The starting design is a 76-residue minibinder that lays two helices against a LytTR family transcriptional regulator from Pseudomonas.

Target: MRTIITAQLFGKKLSIPFSEITHFTSGDKYVSAHYPGGELLLDEALKRIEDEFGDYLTRTHRSALVKTHLIVHLVRHIASKRGEVQLEGVDELIPVSETCLRRITGVIESRRRLAA

Starting binder: SEKEAYVEAYVARLEGQRGDWGERTFNFLHELLRRRDPGADSPAAKAALGRAVEAMFERRVERQVAGLRRLLRQLD

In silico complex, binder last:
């Protein structure tokens, strides 16, 4: 497992530690690795990231993986049957698809049991 | 410079998110608050939350830009 994530910008390498990444999202062409100061665009598939780092990440959406230990709150939207999660230290709310709601609920419940 | 143009474009992208980000953040936090306190539905409480969400967005922009500039220093 890599501990440093690297990408190219202006023909040069940019890197950030995996420990600083809060979540990954996929867009049109790139996967973004998000950290408290911005994002690093990767030329890798989100599935590849999930396969390598899966012990530390929870998938919330077909286009989003989040650091499991950063999940703080889940809000469910009854009409759409979807939700959003708040991550510790992250201002962006992360979408949660209908099929991922039980997984997120399980993570939060598991953490509550450990804290008790 | 190339770096400053990149930062400027990044800021413009963040500012374009203000409306949607604010609405989603308000709705999320309002739901969390009213689960504990029905007083969160009052006009005064909603107005206060609205101001807090606006301040949160401003801090988000500041934090994101500072982080991008820090990352770009790797290119110096």
């Amino acid at each position: 497992m890599r501990t440093i994530i690297t990408a190219q910008l202006f023909g040069k390498k940019l890197s950030i530690p995996f420990s600083e990444i809060t979540h990954f999202t996929s867009g049109d062409k790139y996967v973004s690795a998000h950290y408290p100061g911005g994002e690093l665009l990767l030329d890798e598939a989100l599935k590849r990231i999930e396969d390598e780092f899966g012990d530390y990440l929870t998938r919330t959406h077909r286009s989003a993986l989040v650091k499991t230990h950063l999940i703080v709150h889940l809000v469910r939207h009854i009409a759409s049957k979807r939700g959003e999660v708040q991550l510790e230290g992250v201002d962006e709310l992360i979408p949660v698809s209908e099929t991922c709601l039980r997984r997120i609920t399980g993570v939060i419940e598991s953490r509550r049991r450990l804290a008790a | 410079s190339e770096k400053e143009a990149y930062v400027e474009a990044y800021v413009a992208r963040l500012e374009g998110q203000r409306g949607d980000w604010g609405e989603r953040t308000f709705n999320f936090l309002h739901e969390l608050l009213r689960r504990r306190d029905p007083g969160a539905d009052s006009p005064a409480a909603k107005a206060a939350l609205g101001r807090a969400v606006e301040a949160m967005f401003e801090r988000r922009v500041e934090r994101q830009v500072a982080g991008l500039r820090r990352l770009l220093r790797q290119l110096d």

All structures and effects here come from computation, not measurement. In helix 1, binder F28 rests on target H73, V75, E84, V85, Q86 and L93. In helix 2, binder L71 and L75 meet target L14. Binder arginines pair with target E39, E84, D91 and E92. Each mutant applies swaps to the template, the best binder so far.

## Mutant 1

Problem: Would E2->A with R60->E leave predicted binding unaffected?

Solution: No, it drops, and no reliable pose emerges. In the template, E2 touches target F10, while R60 lies against target D91 and forms a salt bridge with target E92. A glutamate facing those acids may be repelled.

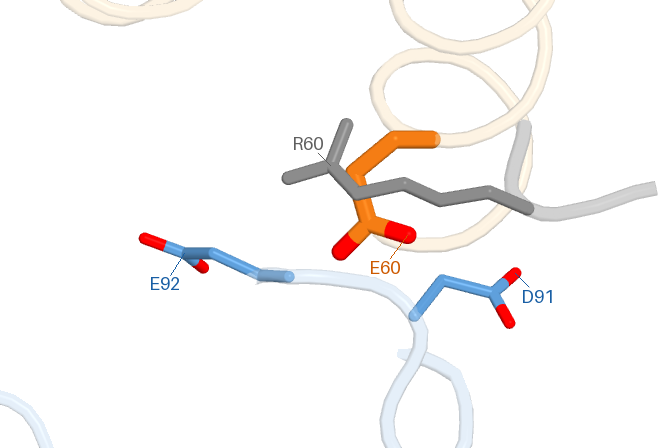
R60->E beside target D91 and E92, with the old side chain gray, the new orange and the target blue. These views use one predicted model apiece and draw its polar contacts as dashes; only those that persist from model to model count as bonds in the text.

## Mutant 2

Problem: I can only afford improvements. Does R24->N with L71->F qualify?

Solution: It doesn't; predicted binding falls, with the placement uncertain. Asparagine lacks the charge for R24's salt bridges to target E84 and E92, and phenylalanine may crowd L71's spot against target L14 and Y35.

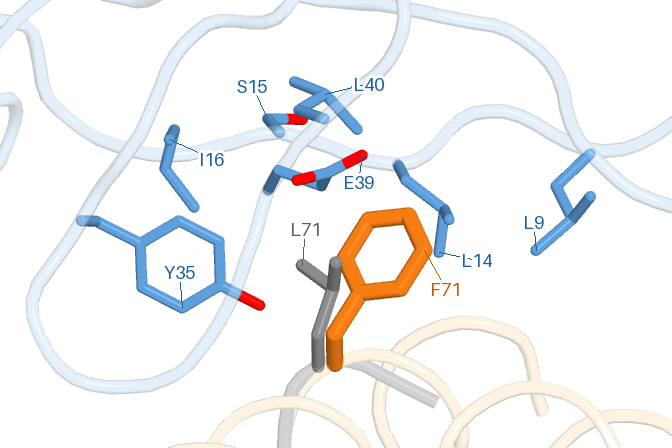
L71->F, overlaid on the template's pose, near target L14, I16 and Y35.

## Mutant 3

Problem: Should I worry about L32->Y with L68->I?

Solution: Yes, binding is predicted to worsen, and the pose becomes doubtful. L32 sits on target H73 and V75, where tyrosine may be too large. L68 bonds to target G37 backbone to backbone, which isoleucine could in principle also do.

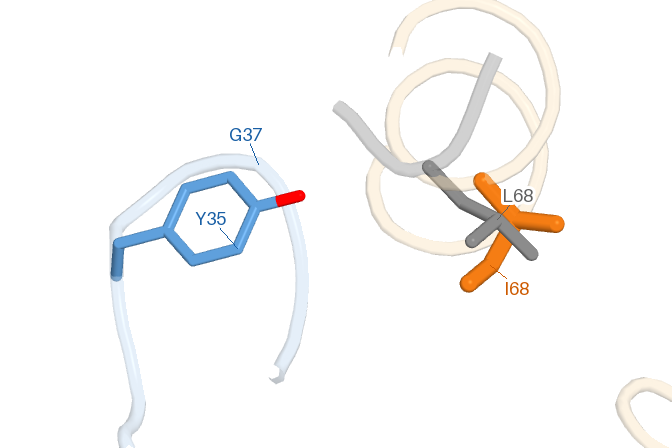
L68->I near target Y35 and G37.

## Mutant 4

Problem: Does Q17->H with L72->T weaken or strengthen predicted binding?

Solution: It weakens it, leaving no dependable pose. Q17 only grazes target E92, and L72 target L9 and F10, so these faint contacts don't explain the loss.

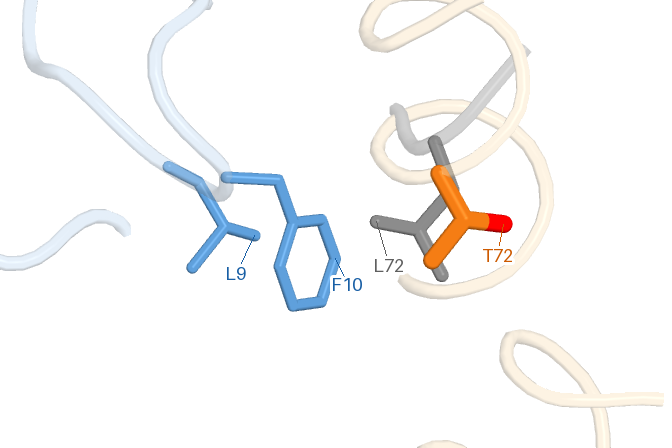
L72->T, overlaid on the template's pose, near target L9 and F10.

## Mutant 5

Problem: Does F28->E with G67->Q leave predicted binding unchanged?

Solution: No, it goes down, and the binder cannot be placed with confidence. Replacing F28 puts a charge on the largely nonpolar patch around target V75 and L93, which is probably costly. G67, whose backbone bonds to target Y35, also gains a side chain.

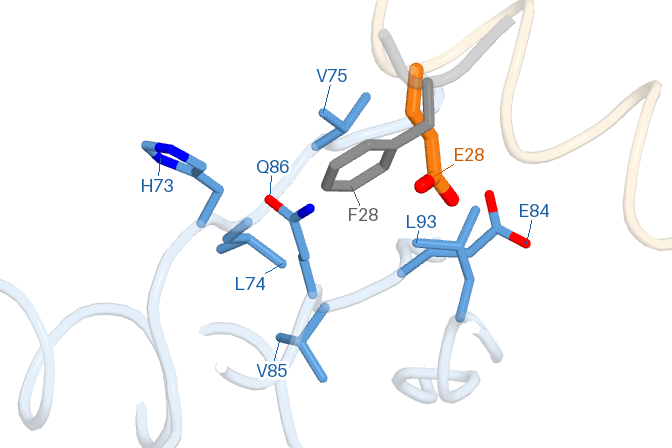
F28->E, overlaid on the template's pose, near target H73, V75 and L93.

## Mutant 6

Problem: Rate R63->V with L71->I: helps, hurts or neutral?

Solution: It hurts predicted binding, and the pose is unresolved. Valine cannot keep R63's salt bridge to target D91. Isoleucine, branching nearer the backbone, may fit target L14 and Y35 less well than leucine.

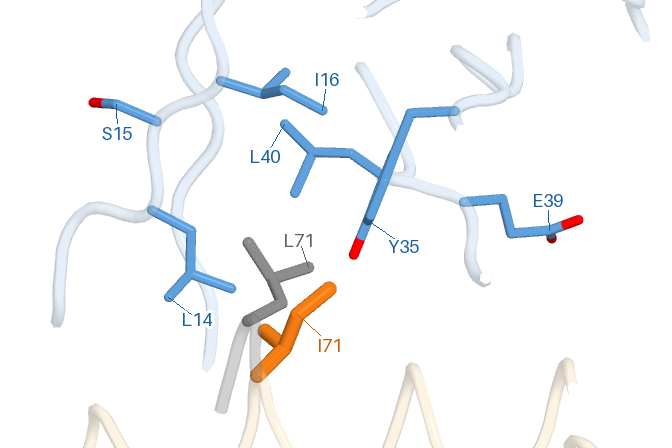
L71->I near target L14, I16 and Y35.

## Mutant 7

Problem: Would F28->E with Q74->E leave predicted binding unaffected?

Solution: No, it drops, again without a trustworthy pose. Glutamate cannot donate a hydrogen bond as Q74 presumably does to target S15's backbone. Still, two setbacks sharing F28->E suggest that the lost ring matters.

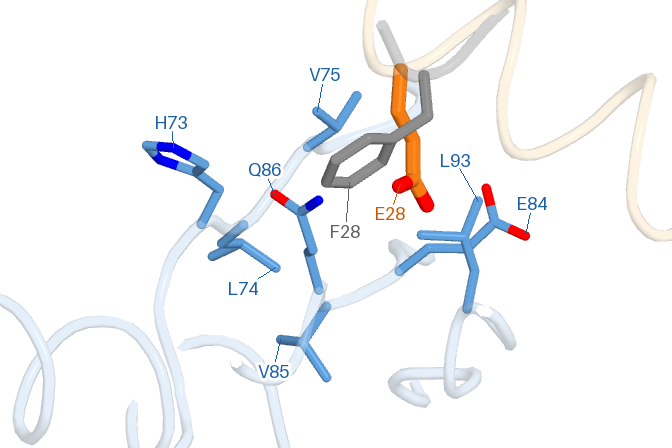
F28->E, overlaid on the template's pose, near target V75, Q86 and L93.

## Mutant 8

Problem: I can only afford improvements. Does T25->W with E62->R qualify?

Solution: It qualifies; predicted binding rises sharply. T25 only brushes target L93, whereas W25 spreads over target Q86, D91, E92 and L93 and hydrogen-bonds to that aspartate's backbone. Position 62 makes no lasting contact either way, so tryptophan is the likelier cause, though untested alone. This mutant becomes the template.

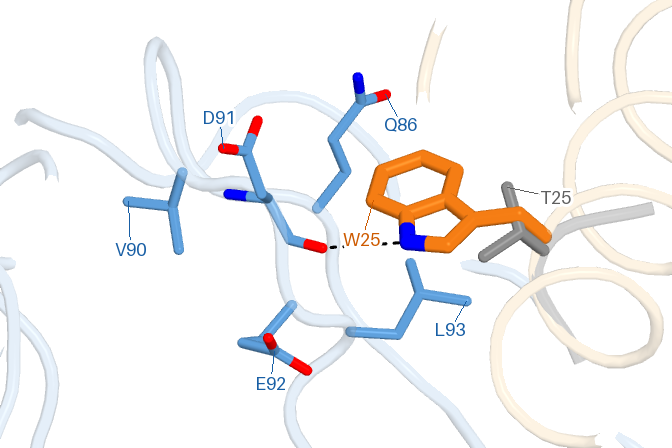
T25->W near target Q86, D91, E92 and L93.

## Mutant 9

Problem: Should I worry about Y10->K with L68->A?

Solution: No, binding is predicted to improve. Y10 skims target G37 and G38, while K10 forms a salt bridge with target E39. Position 68 stays in faint contact with target G37, and binder R60 gains a hydrogen bond to target D91's backbone. Either swap could be responsible, and both join the template.

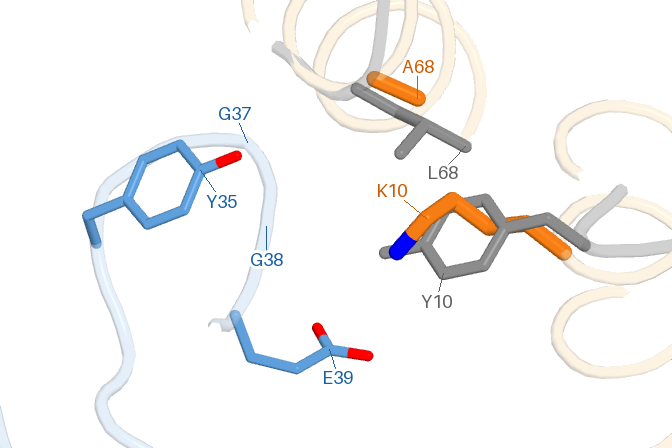
Y10->K and L68->A near target Y35, G37, G38 and E39.

## Mutant 10

Problem: Does Y6->A with L32->N weaken or strengthen predicted binding?

Solution: It weakens it greatly. A6 gives up Y6's hold on target L9 and F10, and polar N32 hardly reaches target H73 and V75. Binder E2, K10 and R24 lose contacts too, suggesting that helix 1 loosens once two nonpolar supports go.

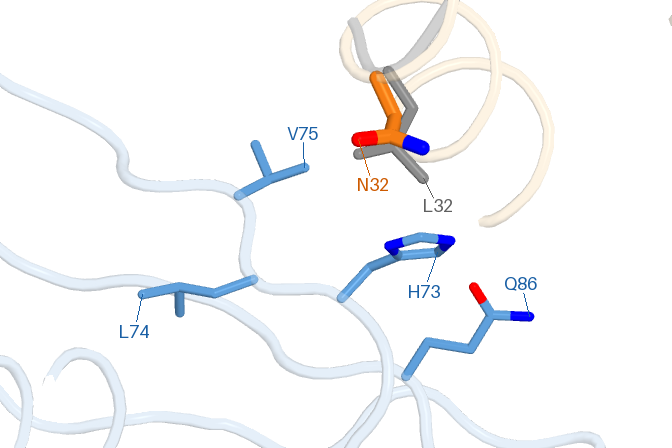
L32->N near target H73 and V75.

## Mutant 11

Problem: Does E2->Y with R13->S leave predicted binding unchanged?

Solution: Yes, essentially, so the template stays. Y2 leans on target F10 as E2 does, and S13 drops only a marginal contact with target E39. Binder K10's salt bridge also disappears, so it seems dispensable.

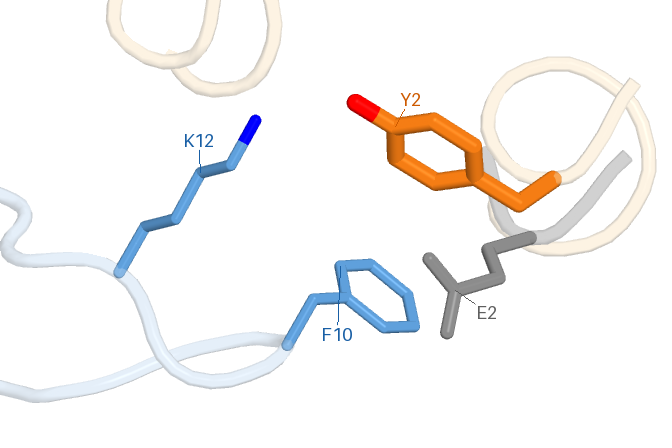
E2->Y near target F10 and K12.

## Mutant 12

Problem: Rate Y6->R with R60->Q: helps, hurts or neutral?

Solution: It hurts predicted binding. R6 keeps target F10 but loses target L9. Neutral Q60 still touches target D91, but without the backbone hydrogen bond or the salt bridge to target E92. Binder E2, K10 and W25 also shed contacts. Either lost nonpolar cover or lost charge could explain this.

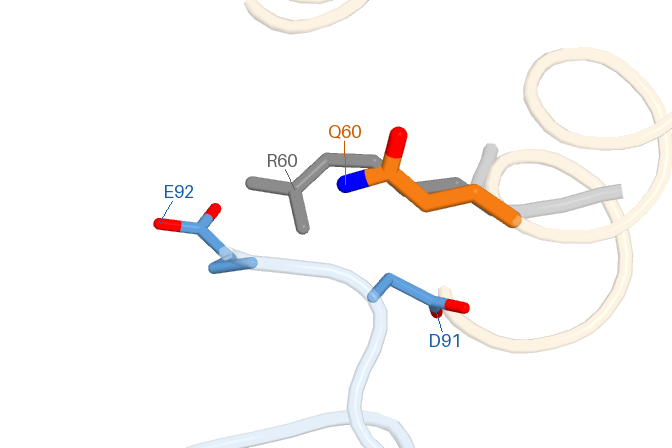
R60->Q near target D91 and E92.

## Mutant 13

Problem: Would F28->Y with R35->W leave predicted binding unaffected?

Solution: No, it drops. Y28 gains a hydrogen bond to target Q86 but leaves target E84 and V85, perhaps because its hydroxyl shifts the ring. W35 loses R35's light touch on target L74, V75 and R76, and binder R24, E31 and R60 each lose a contact.

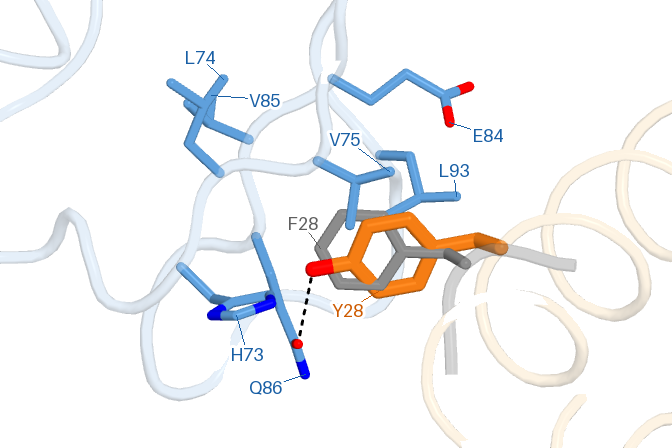
F28->Y near target V75, E84, V85 and Q86.

## Mutant 14

Problem: I can only afford improvements. Does W21->D with A68->E qualify?

Solution: It doesn't; predicted binding is about flat, and neither swap is kept. D21 gives up W21's packing and hydrogen bond at target D91. E68 reaches beyond alanine to touch target G38 and bond to target E39's backbone. Gains and losses may cancel.

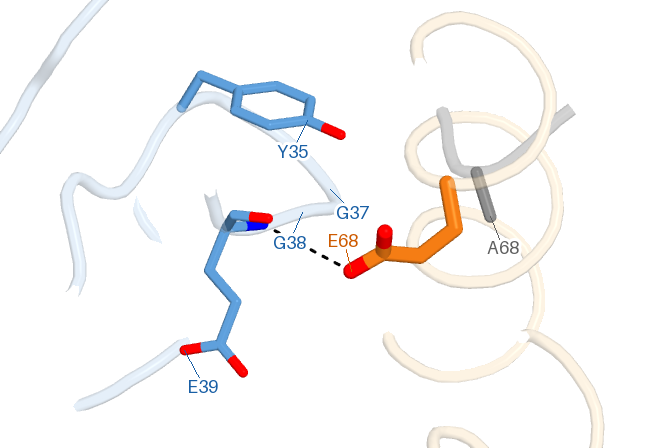
A68->E near target G37, G38 and E39.

## Mutant 15

Problem: Should I worry about R63->N with Q64->N?

Solution: No, predicted binding barely moves, and the template stands. N64 touches target G37 as Q64 does. N63 loses R63's contacts with target P36, G89 and D91, salt bridge included, so these apparently contribute little.

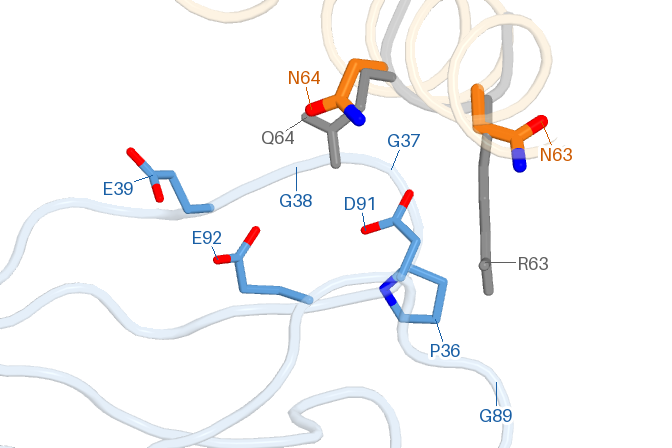
R63->N and Q64->N near target P36, G37, G89 and D91.

## Mutant 16

Problem: Does K10->I with L32->F weaken or strengthen predicted binding?

Solution: It weakens it greatly. I10 loses the salt bridge to target E39, though mutant 11 tolerates that loss. F32 still meets target H73 and V75, but binder R24 lets go of target L93, and binder L71 of target I16. The bulkier ring may displace the binder, but neither swap is tested alone.

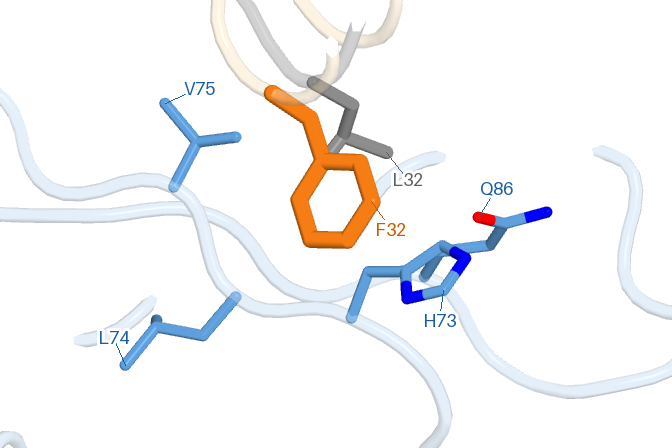
L32->F near target H73 and V75.

## Mutant 17

Problem: Does K10->R with G67->E leave predicted binding unchanged?

Solution: Yes, roughly, so the template holds. R10 only grazes target E39. E67 packs against target Y35 and G37, which glycine scarcely touches, and hydrogen-bonds to the tyrosine. Binder L72 and L75 gain contacts while R63 and L71 lose some, plausibly an even trade.

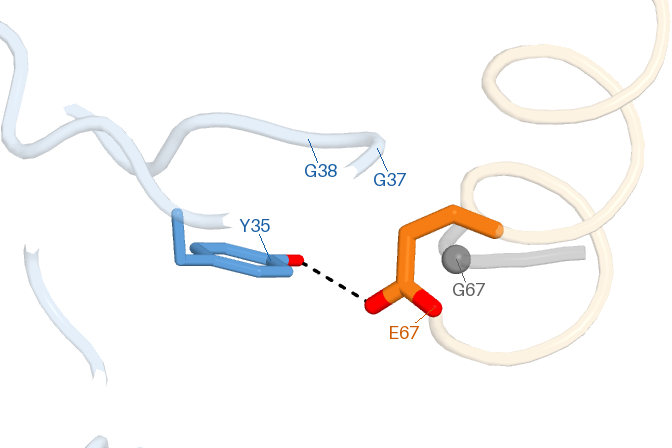
G67->E near target Y35, G37 and G38.

## Mutant 18

Problem: Rate W25->F with R35->N: helps, hurts or neutral?

Solution: It hurts predicted binding. F25 still covers target D91, E92 and L93, but misses target Q86 and has no ring NH for the backbone hydrogen bond. That fits a preference for tryptophan, although N35 also loses R35's faint contacts around target V75.

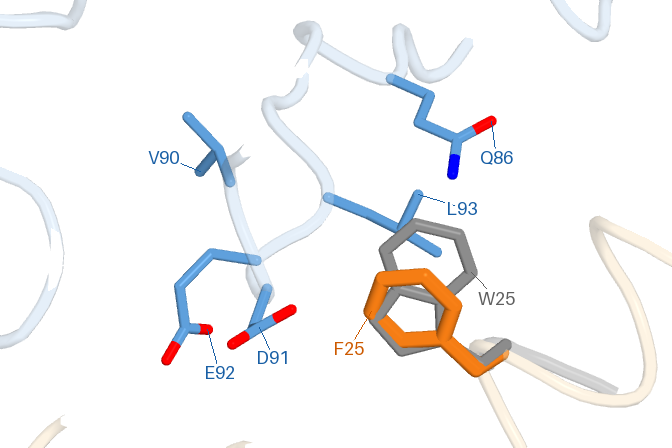
W25->F near target Q86, D91, E92 and L93.

## What the target wants

The best design is mutant 9, carrying Y10->K, T25->W, E62->R and L68->A. It has a confidently modelled interface and is predicted to bind far better than the start.

Final binder: SEKEAYVEAKVARLEGQRGDWGERWFNFLHELLRRRDPGADSPAAKAALGRAVEAMFERRVRRQVAGARRLLRQLD

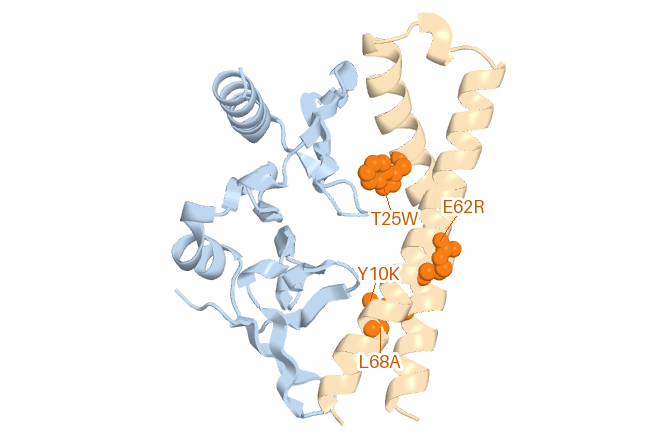
The final complex, with the target pale blue, the binder pale orange and changed side chains as orange spheres.

Swaps always come in pairs, so single-position preferences are inferences. The predictions favor tryptophan at binder position 25, packing over target Q86 and L93 and bonding to target D91's backbone. Beside it, they favor phenylalanine at 28 and leucine at 32 on the patch around target H73 and V75. Binder Y6 supplies a ring for target L9 and F10, and binder L71 a flexible nonpolar side chain for target L14 and Y35. Positive charge at binder 24 and 60 suits target E84 and E92, while the salt bridges from binder K10 and R63 seem optional.

The predictions argue against an acid or added hydroxyl at binder 28, polar or aromatic replacements at 32, and removing the ring at 6 or the charge at 60. Extra contacts from binder 67 and 68 bring no clear predicted gain in the pairs tried.